The target is the ribosomal protein S18 acetylase RimI-like enzyme from Actinomycetota.

Target sequence: MRIAEESDRAAVERLVHDAYTPWIEVIGMPPLPLESDYAALIADGRVHVTDGLEGLIVLVPEEGVLLVDNVAVRPDLHGRGIGRALLAHAEREARRLGLPALRLYTNAKMTANIALYESLGYRETGRQGIEGRSAVLMRKQLSP

Starting minibinder: SKIIDTLEEILEDIEEFKDDVYRGKVKFDPKLQRKILRLKVLLKVALEKGEISEEEYRELIRKLARVVRELRKQVRDPEARRSIDRLLDNLEEQ

A model of the two together, with the target as the first chain:
Amino acid sequence: MRIAEESDRAAVERLVHDAYTPWIEVIGMPPLPLESDYAALIADGRVHVTDGLEGLIVLVPEEGVLLVDNVAVRPDLHGRGIGRALLAHAEREARRLGLPALRLYTNAKMTANIALYESLGYRETGRQGIEGRSAVLMRKQLSP
Amino acid sequence: SKIIDTLEEILEDIEEFKDDVYRGKVKFDPKLQRKILRLKVLLKVALEKGEISEEEYRELIRKLARVVRELRKQVRDPEARRSIDRLLDNLEEQ
Repeated sequence: MRIAEESDRAAVERLVHDAYTPWIEVIGMPPLPLESDYAALIADGRVHVTDGLEGLIVLVPEEGVLLVDNVAVRPDLHGRGIGRALLAHAEREARRLGLPALRLYTNAKMTANIALYESLGYRETGRQGIEGRSAVLMRKQLSP
Repeated sequence: SKIIDTLEEILEDIEEFKDDVYRGKVKFDPKLQRKILRLKVLLKVALEKGEISEEEYRELIRKLARVVRELRKQVRDPEARRSIDRLLDNLEEQ
């Protein structure tokens, strides 16, 4: 795992594109990660990538919690545990930053993602609309 | 269509932003930025599906970039101008 640099921007945007555009038909609009400013996220050190750019995770520190903004894995590499490894990295980052919890939101129709997060100890904390999308809010409290 | 609907939303938001600038409200609207990026995603997917040609895609992106440049001329806040510049870089990719 490494922090993405400006030279990675095109590859980061490509990975996000490939991972999320299949969901446009299912959701009825592009998922929020497709509308993010990756140049700014990279400049702020928020984007973490695997060494081979097989996947990425966007992490945003907040008051008392680490936001997992999005997790993207190359579609041709699904089923190899890369998503779990990225989420394990997020927990290590939360502990390194002294943050006691992680949170995320995911589209309600991404049921496999919800199941994955639940298997990792995330629990649903609510549901809300976010800019025209139905979001499931989830949180994982870390042990001291 | 989703492209036409998104374009209409962008045009409405630009008119509201111009009115805000006229009244001295100079902050760039993050929702407008996301809508512009949404339009690019929809155009790129349409290109990948063969629904528009590469020439049509480039022409639509150039028109969108022109609209964003005109908006940039009305923005004085340095941070807002930098956000618009990053958006233009994304739209043009060179």

All structures and outcomes here are computed predictions, not experimental measurements.

## Variant 1

The binder takes Lys2→Glu + Glu48→Asp. Lys2, in the N-terminal loop, grazes target Ile24 and Gly28, while Glu48 in helix 2 hydrogen-bonds to target His17. The modelled interface deteriorates sharply, and the starting design stays. No reliable pose emerges. The shorter aspartate may fall short of His17, though either edit could be responsible.

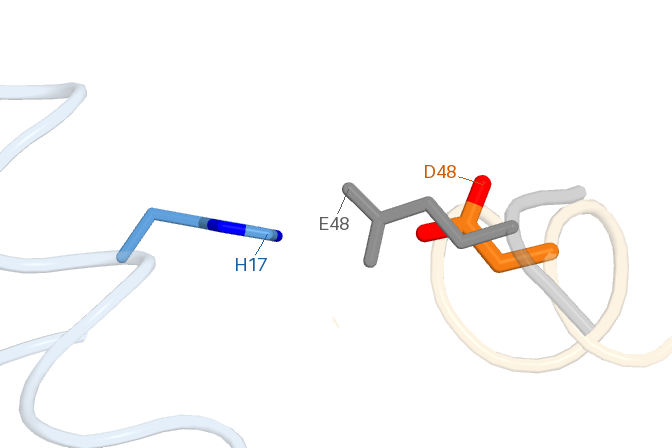
Glu48→Asp beside target His17, with the old side chain gray, the new one orange and the target residue blue. Dashes in these pictures mark polar contacts in a single prediction; the text goes by what most predictions agree on, which may be fewer bonds.

## Variant 2

Next is Ile3→Arg + Val45→Tyr. Loop residue Ile3 has no consistent partner, and Val45 in helix 2 rests against target Thr21. The modelled interface improves, making this the best design so far.

Tyr45 spans target Thr21, Ile24 and Glu25 and hydrogen-bonds to Glu25. Arg3 only brushes target Gly28, while binder Ile4 settles against target Ile24 and Gly28. A broad ring with a polar tip plausibly suits this partly greasy, partly acidic helix face, although its effect is not isolated.

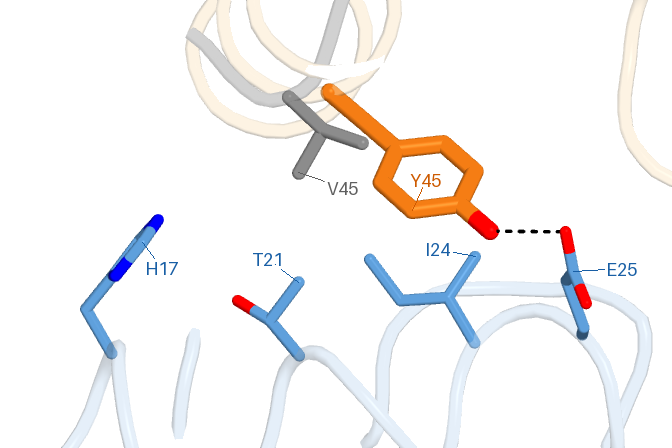
Val45→Tyr with target His17, Thr21, Ile24 and Glu25.

## Variant 3

Ile4→Thr + Arg86→Glu changes separate patches. Ile4 lies against target Ile24, Glu25 and Gly28. Arg86 in helix 4 forms a salt bridge with target Asp37 and touches Ala39 and Ala40. The pair is expected to hurt badly and is dropped. The binder cannot be placed with confidence. Glutamate probably repels Asp37, and threonine offers less nonpolar surface.

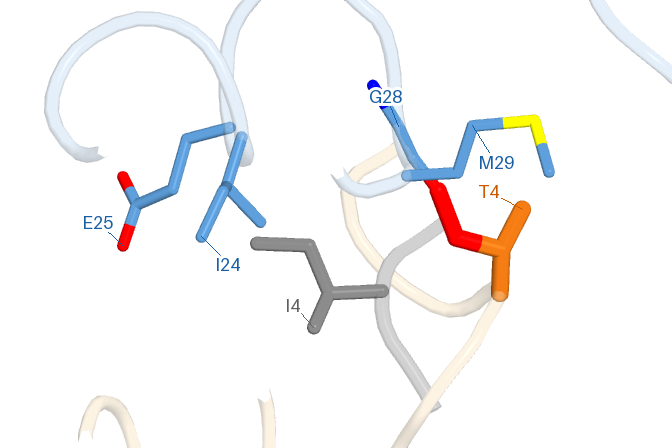
Ile4→Thr near target Ile24, Glu25, Gly28 and Met29.

## Variant 4

Ile4→Arg + Tyr45→Lys replaces residues that both cover target Ile24 and Glu25. The modelled interface deteriorates greatly, so neither edit stays. The pose is unresolved. Positive charges might complement Glu25, but they seem a poor substitute for nonpolar cover over Ile24.

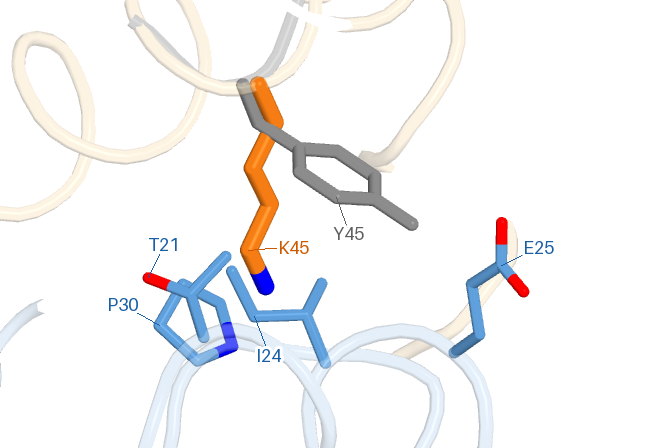
Tyr45→Lys, overlaid on the earlier design's pose, with target Thr21, Ile24, Glu25 and Pro30.

## Variant 5

Helix 2 takes Leu37→Lys + Lys49→Phe. Leu37 leans on target Glu35, and Lys49 forms a salt bridge with target Glu25. These edits are expected to hurt severely and are discarded. No dependable placement results. Phenylalanine cannot keep the salt bridge, and a new lysine near Glu35 apparently does not compensate.

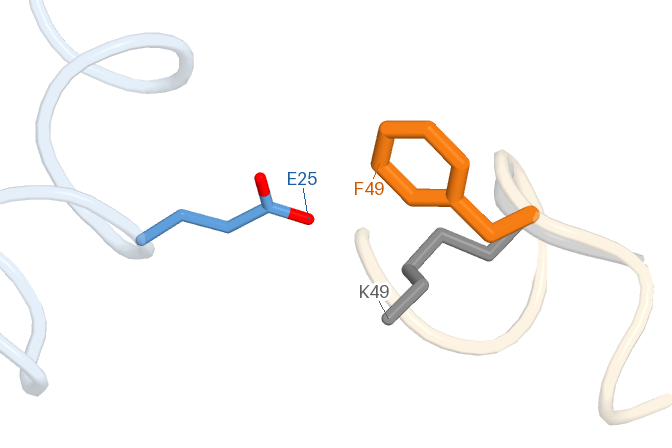
Lys49→Phe near target Glu25, superimposed on the earlier design's pose.

## Variant 6

Ile4→Lys + Tyr45→Phe returns to the residues covering target Ile24, where Tyr45 also hydrogen-bonds to target Glu25. A large deterioration of the modelled interface rules the pair out. Its contacts cannot be read reliably. Phenylalanine keeps the ring without the hydroxyl, but the charge at position 4 could equally explain the loss.

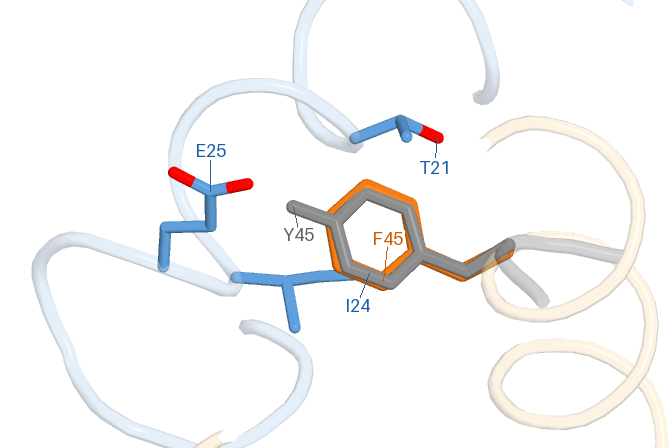
Tyr45→Phe with target Thr21, Ile24 and Glu25.

## Variant 7

In Ile4→Tyr + Asp89→Trp, the outgoing isoleucine touches target Ile24, Glu25 and Gly28, while Asp89 in helix 4 has no regular partner. The modelled interface deteriorates, and the best design so far stands. The pose is uncertain, and either bulky ring may be hard to accommodate.

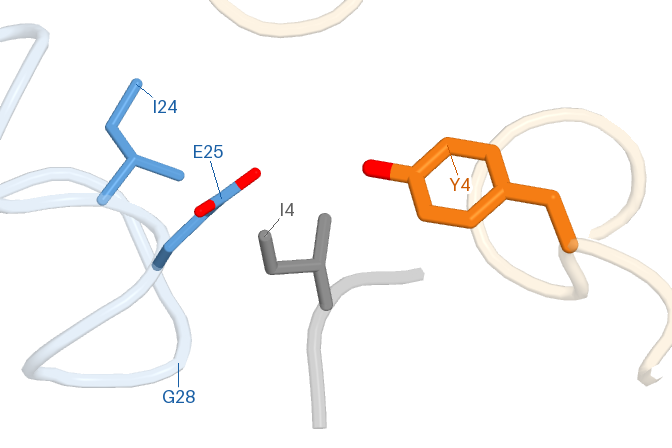
Ile4→Tyr, overlaid on the earlier design's pose, beside target Ile24, Glu25 and Gly28.

## Variant 8

The edits are Arg3→Lys + Lys44→Ala. Arg3 skims target Gly28, and Lys44 in helix 2 lies against target His17. The pair is expected to hurt and is not kept. Lys3 retains the faint contact, whereas Ala44 no longer reaches the target. Lost packing against His17 is a possible cause.

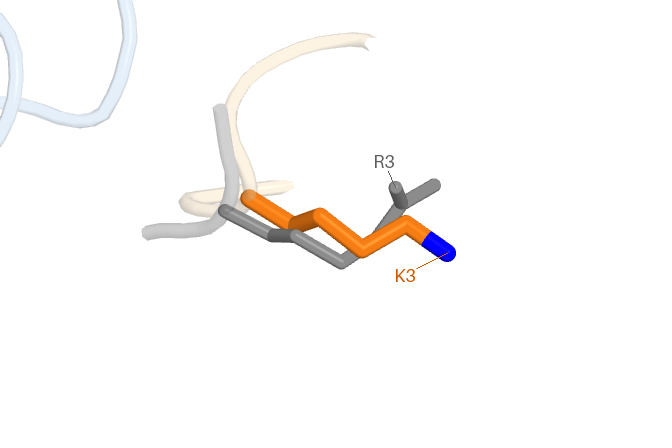
Arg3→Lys, with no target residue near enough to draw.

## Variant 9

This variant combines Val41→Ala + Arg86→Lys + Glu93→Arg. Val41 in helix 2 sits against target Pro30 and Leu34, and Arg86 pairs with target Asp37. Glu93, in the C-terminal loop, forms a salt bridge with target Arg9 but lies near Glu13. The modelled interface deteriorates sharply, and the variant is set aside. No trustworthy pose remains. Alanine may leave a hydrophobic gap, but the edits' effects cannot be separated.

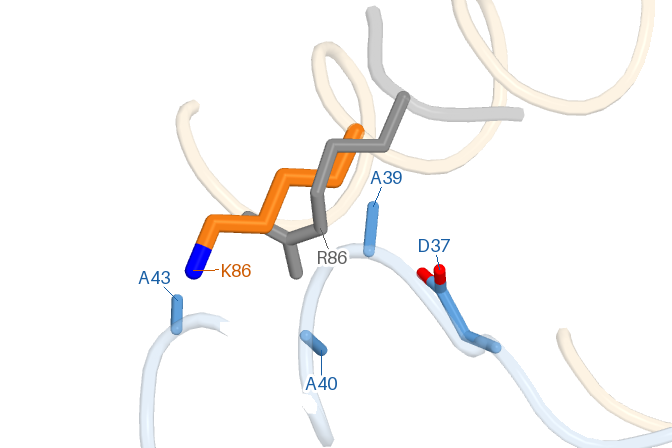
Arg86→Lys with target Asp37, Ala39, Ala40 and Ala43.

## Variant 10

Next comes Ser1→Tyr + Gln33→Arg + Arg38→Asp. Ser1 grazes target Ile27. In helix 2, Gln33 hydrogen-bonds to target Asp37, while Arg38 touches target Pro30 and pairs with Glu35 and Glu131, close to Arg133. The set is expected to hurt greatly and is dropped. Placement is unreliable. Aspartate at position 38 would face acidic neighbours, probably outweighing any attraction to target Arg133.

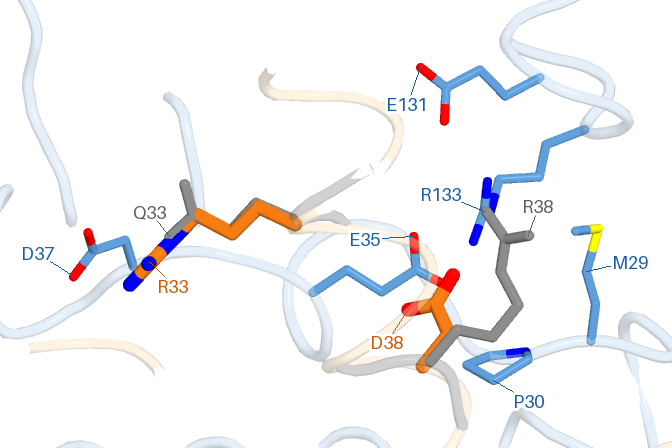
Arg38→Asp and Gln33→Arg, overlaid on the earlier design's pose, with target Pro30, Glu35, Asp37, Glu131 and Arg133.

## Variant 11

Leu37→Ile + Glu56→Lys alters a leucine resting on target Glu35 and a helix 3 glutamate with no lasting target contact. The modelled interface improves, and both edits carry forward. Ile37 still meets Glu35, and Lys56 finds no partner, so the contacts do not explain the gain. A more positive binder may suit this acidic surface.

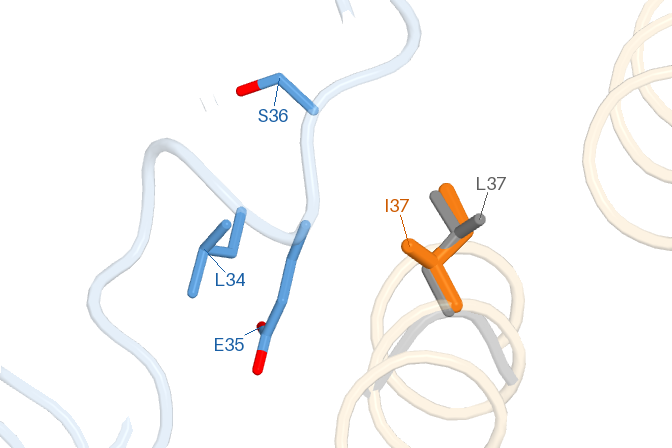
Leu37→Ile beside target Leu34, Glu35 and Ser36.

## Variant 12

The binder takes Ile4→Met + Leu39→Tyr + Glu93→Arg. Ile4 now rests on target Ile24, Leu39 in helix 2 has no stable contact, and Glu93 pairs with target Arg9 near Glu13. The modelled interface improves greatly, giving a new best design so far.

Met4 reaches target Ile24, Glu25 and Gly28, perhaps because its flexible nonpolar chain follows the surface well. Tyr39 stays unengaged. Arg93 forms a salt bridge with target Glu13 and lies against Arg9 despite their like charges, while binder Asp89 now pairs with Arg9. This exchange of partners may contribute, but Glu93→Arg also appears in the unsuccessful variant 9, so credit belongs to the combination.

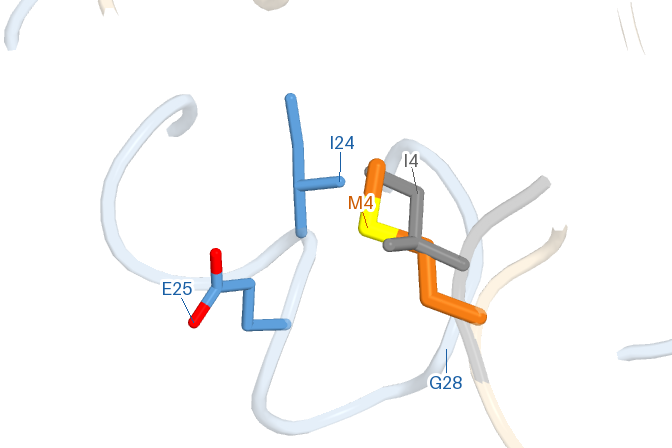
Ile4→Met with target Ile24, Glu25 and Gly28.

## Variant 13

In Arg3→His + Arg34→Leu, the outgoing Arg3 brushes target Gly28. Arg34 in helix 2 lies along target Glu35 and forms a salt bridge with Glu131. The edits are expected to hurt severely and are rejected. No clear pose forms, possibly because leucine cannot complement these acidic loops.

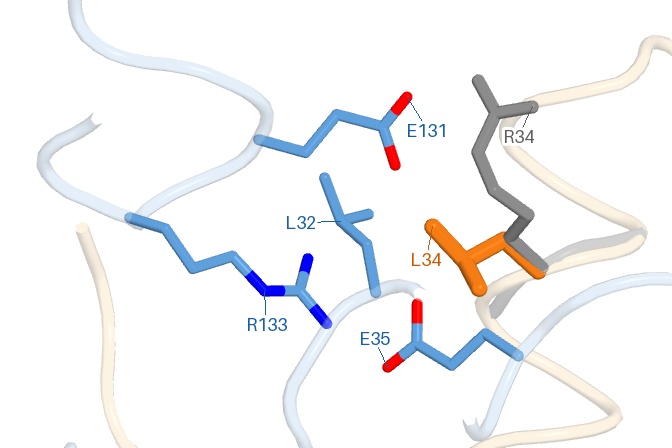
Arg34→Leu, superimposed on the earlier design's pose, with target Leu32, Glu35, Glu131 and Arg133.

## Variant 14

Lys31→Val + Asp89→Asn replaces a helix 2 lysine touching target Glu131 and the aspartate paired with target Arg9. The pair is expected to help and joins the best design so far. Val31 still touches Glu131, Asn89 gives up the salt bridge, and binder Met4 loses contact with target Glu25. These changes do not account for the gain, though they suggest that the bridge to Arg9 is dispensable.

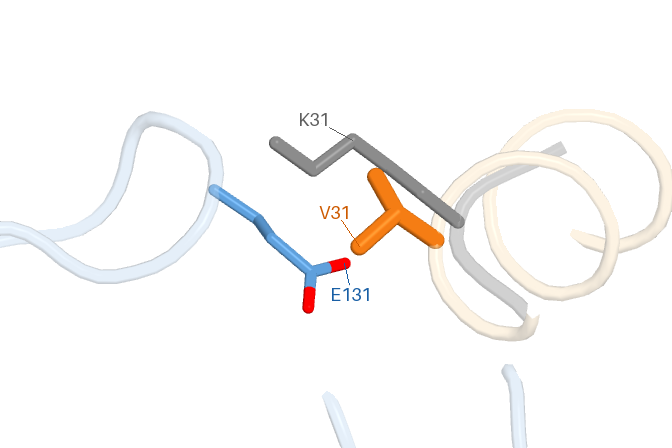
Lys31→Val beside target Glu131.

## Variant 15

The edits are Arg34→Glu + Asn90→Tyr. Arg34 meets target Glu35 and Glu131, while Asn90 in helix 4 just reaches target Glu13. The modelled interface deteriorates steeply, and both are discarded. The binder has no dependable position. Repulsion between Glu34 and the target glutamates is a likely contributor, consistent with variant 13 in favoring a positive charge here.

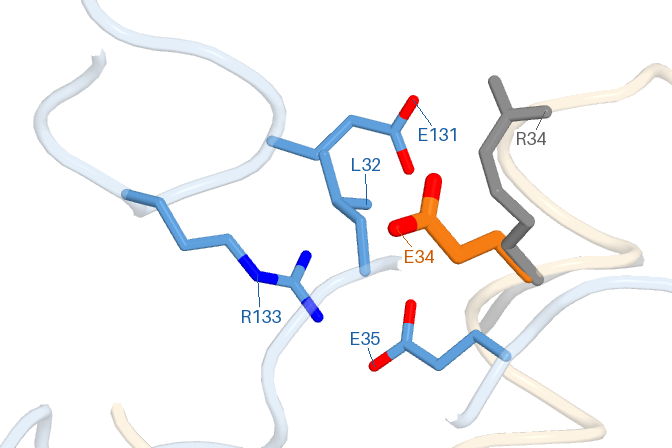
Arg34→Glu, overlaid on the earlier design's pose, near target Leu32, Glu35, Glu131 and Arg133.

## Variant 16

This variant carries Arg38→Trp + Leu42→Tyr + Arg93→Asp. Arg38 covers target Met29 and Pro30 and pairs with Glu35. Leu42 in helix 2 also touches Pro30, and Arg93 pairs with target Glu13. Expected to hurt badly, the set is dropped. Its pose is undetermined. Larger rings may crowd Pro30, and neither arginine's salt bridge can be retained.

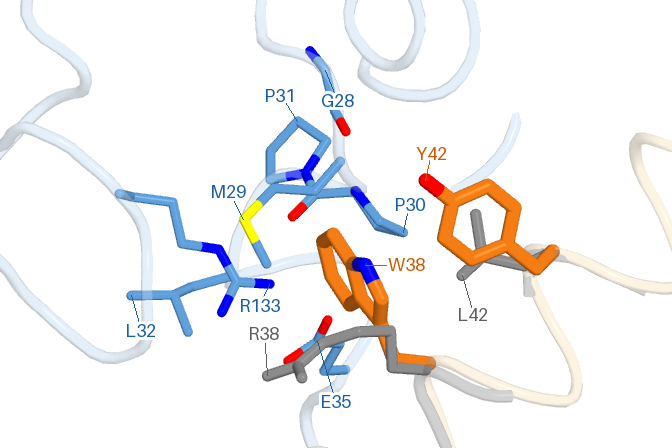
Arg38→Trp and Leu42→Tyr, superimposed on the earlier design's pose, around target Met29, Pro30, Glu35 and Arg133.

## Variant 17

Arg86→Asn + Gln94→Phe changes the arginine that pairs with target Asp37 and touches Ala40, plus the unengaged terminal residue. The modelled interface deteriorates sharply, so neither edit stays. Asn86 touches target Ala39 but forms no salt bridge, Phe94 finds no partner, and binder Lys44 regains contact with target His17. The missing charge pair is the likeliest cause.

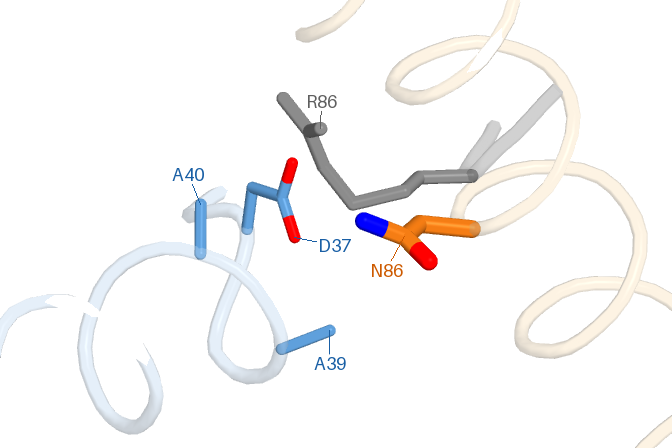
Arg86→Asn with target Asp37, Ala39 and Ala40.

## Variant 18

Next is Val31→Gly + Lys49→Tyr + Asn90→Tyr. Val31 touches target Glu131, Lys49 pairs with target Glu25, and Asn90 grazes target Glu13. Together they are expected to hurt greatly and are not kept. No reliable complex appears. Glycine may loosen helix 2, and, as in variant 5, an aromatic residue at position 49 forfeits the salt bridge.

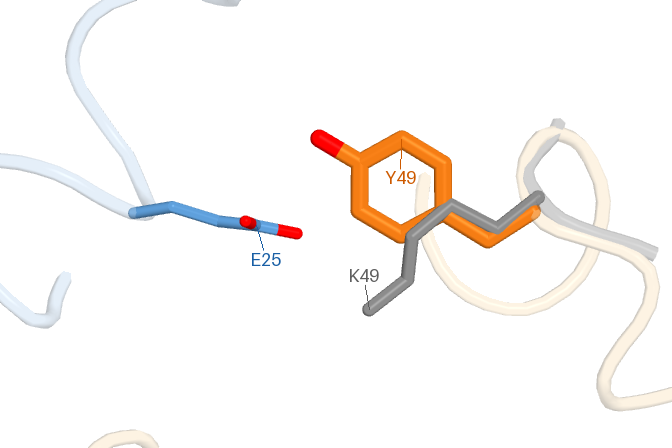
Lys49→Tyr near target Glu25, overlaid on the earlier design's pose.

## Variant 19

Lys44→Arg + Arg86→Lys preserves both charges. Lys44 currently lacks a consistent contact, while Arg86 engages target Asp37 and Ala40. The modelled interface deteriorates severely, leaving the best design so far unchanged.

Arg44 only brushes target His17, and Lys86 scarcely reaches Asp37. Binder Gln33 also loses its hydrogen bond to Asp37, although Met4 regains target Glu25. Position 86 probably needs arginine's reach and broad guanidinium group as well as its charge.

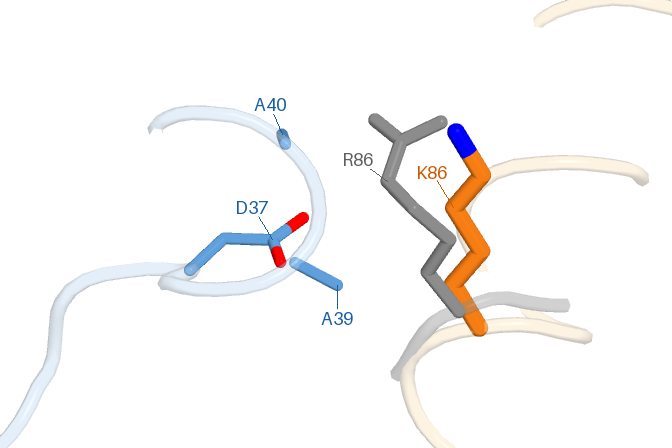
Arg86→Lys beside target Asp37, Ala39 and Ala40.

## The best design

Variant 14 is the overall best, with a confidently modelled interface that improves greatly on the start. It carries Ile3→Arg + Ile4→Met + Lys31→Val + Leu37→Ile + Leu39→Tyr + Val45→Tyr + Glu56→Lys + Asp89→Asn + Glu93→Arg.

Final sequence: SKRMDTLEEILEDIEEFKDDVYRGKVKFDPVLQRKIIRYKVLLKYALEKGEISEEKYRELIRKLARVVRELRKQVRDPEARRSIDRLLNNLERQ

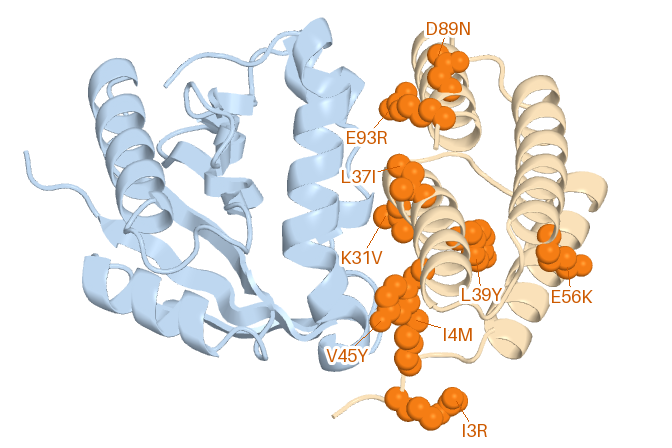
The whole final complex, with the target pale blue, the binder pale orange and side chains that differ from the start as orange spheres.

## What the target wants

The predictions favor a binder that lays helix 2 across the target, supported by helix 4 and both terminal loops. Since edits always come in combination, preferences at single positions are inferences.

Positive side chains are favored opposite the target's acids: binder Arg34 at Glu131, Arg38 at Glu35, Lys49 at Glu25, Arg86 at Asp37 and Arg93 at Glu13. Binder Gln33 and Glu48 add hydrogen bonds to target Asp37 and His17, respectively.

For packing, the predictions favor aliphatic residues at binder positions 37, 41 and 42, over target Pro30, Leu34 and Glu35. Around target Ile24, they favor a flexible nonpolar residue such as methionine at position 4, and a tyrosine at position 45 that can hydrogen-bond to target Glu25.

The predictions disfavor acidic or neutral replacements for binder Arg34, Arg38 and Arg86, and even lysine at position 86. They also argue against aromatic residues at position 49, polar or charged residues at position 4, and shrinking Val41 or enlarging Leu42.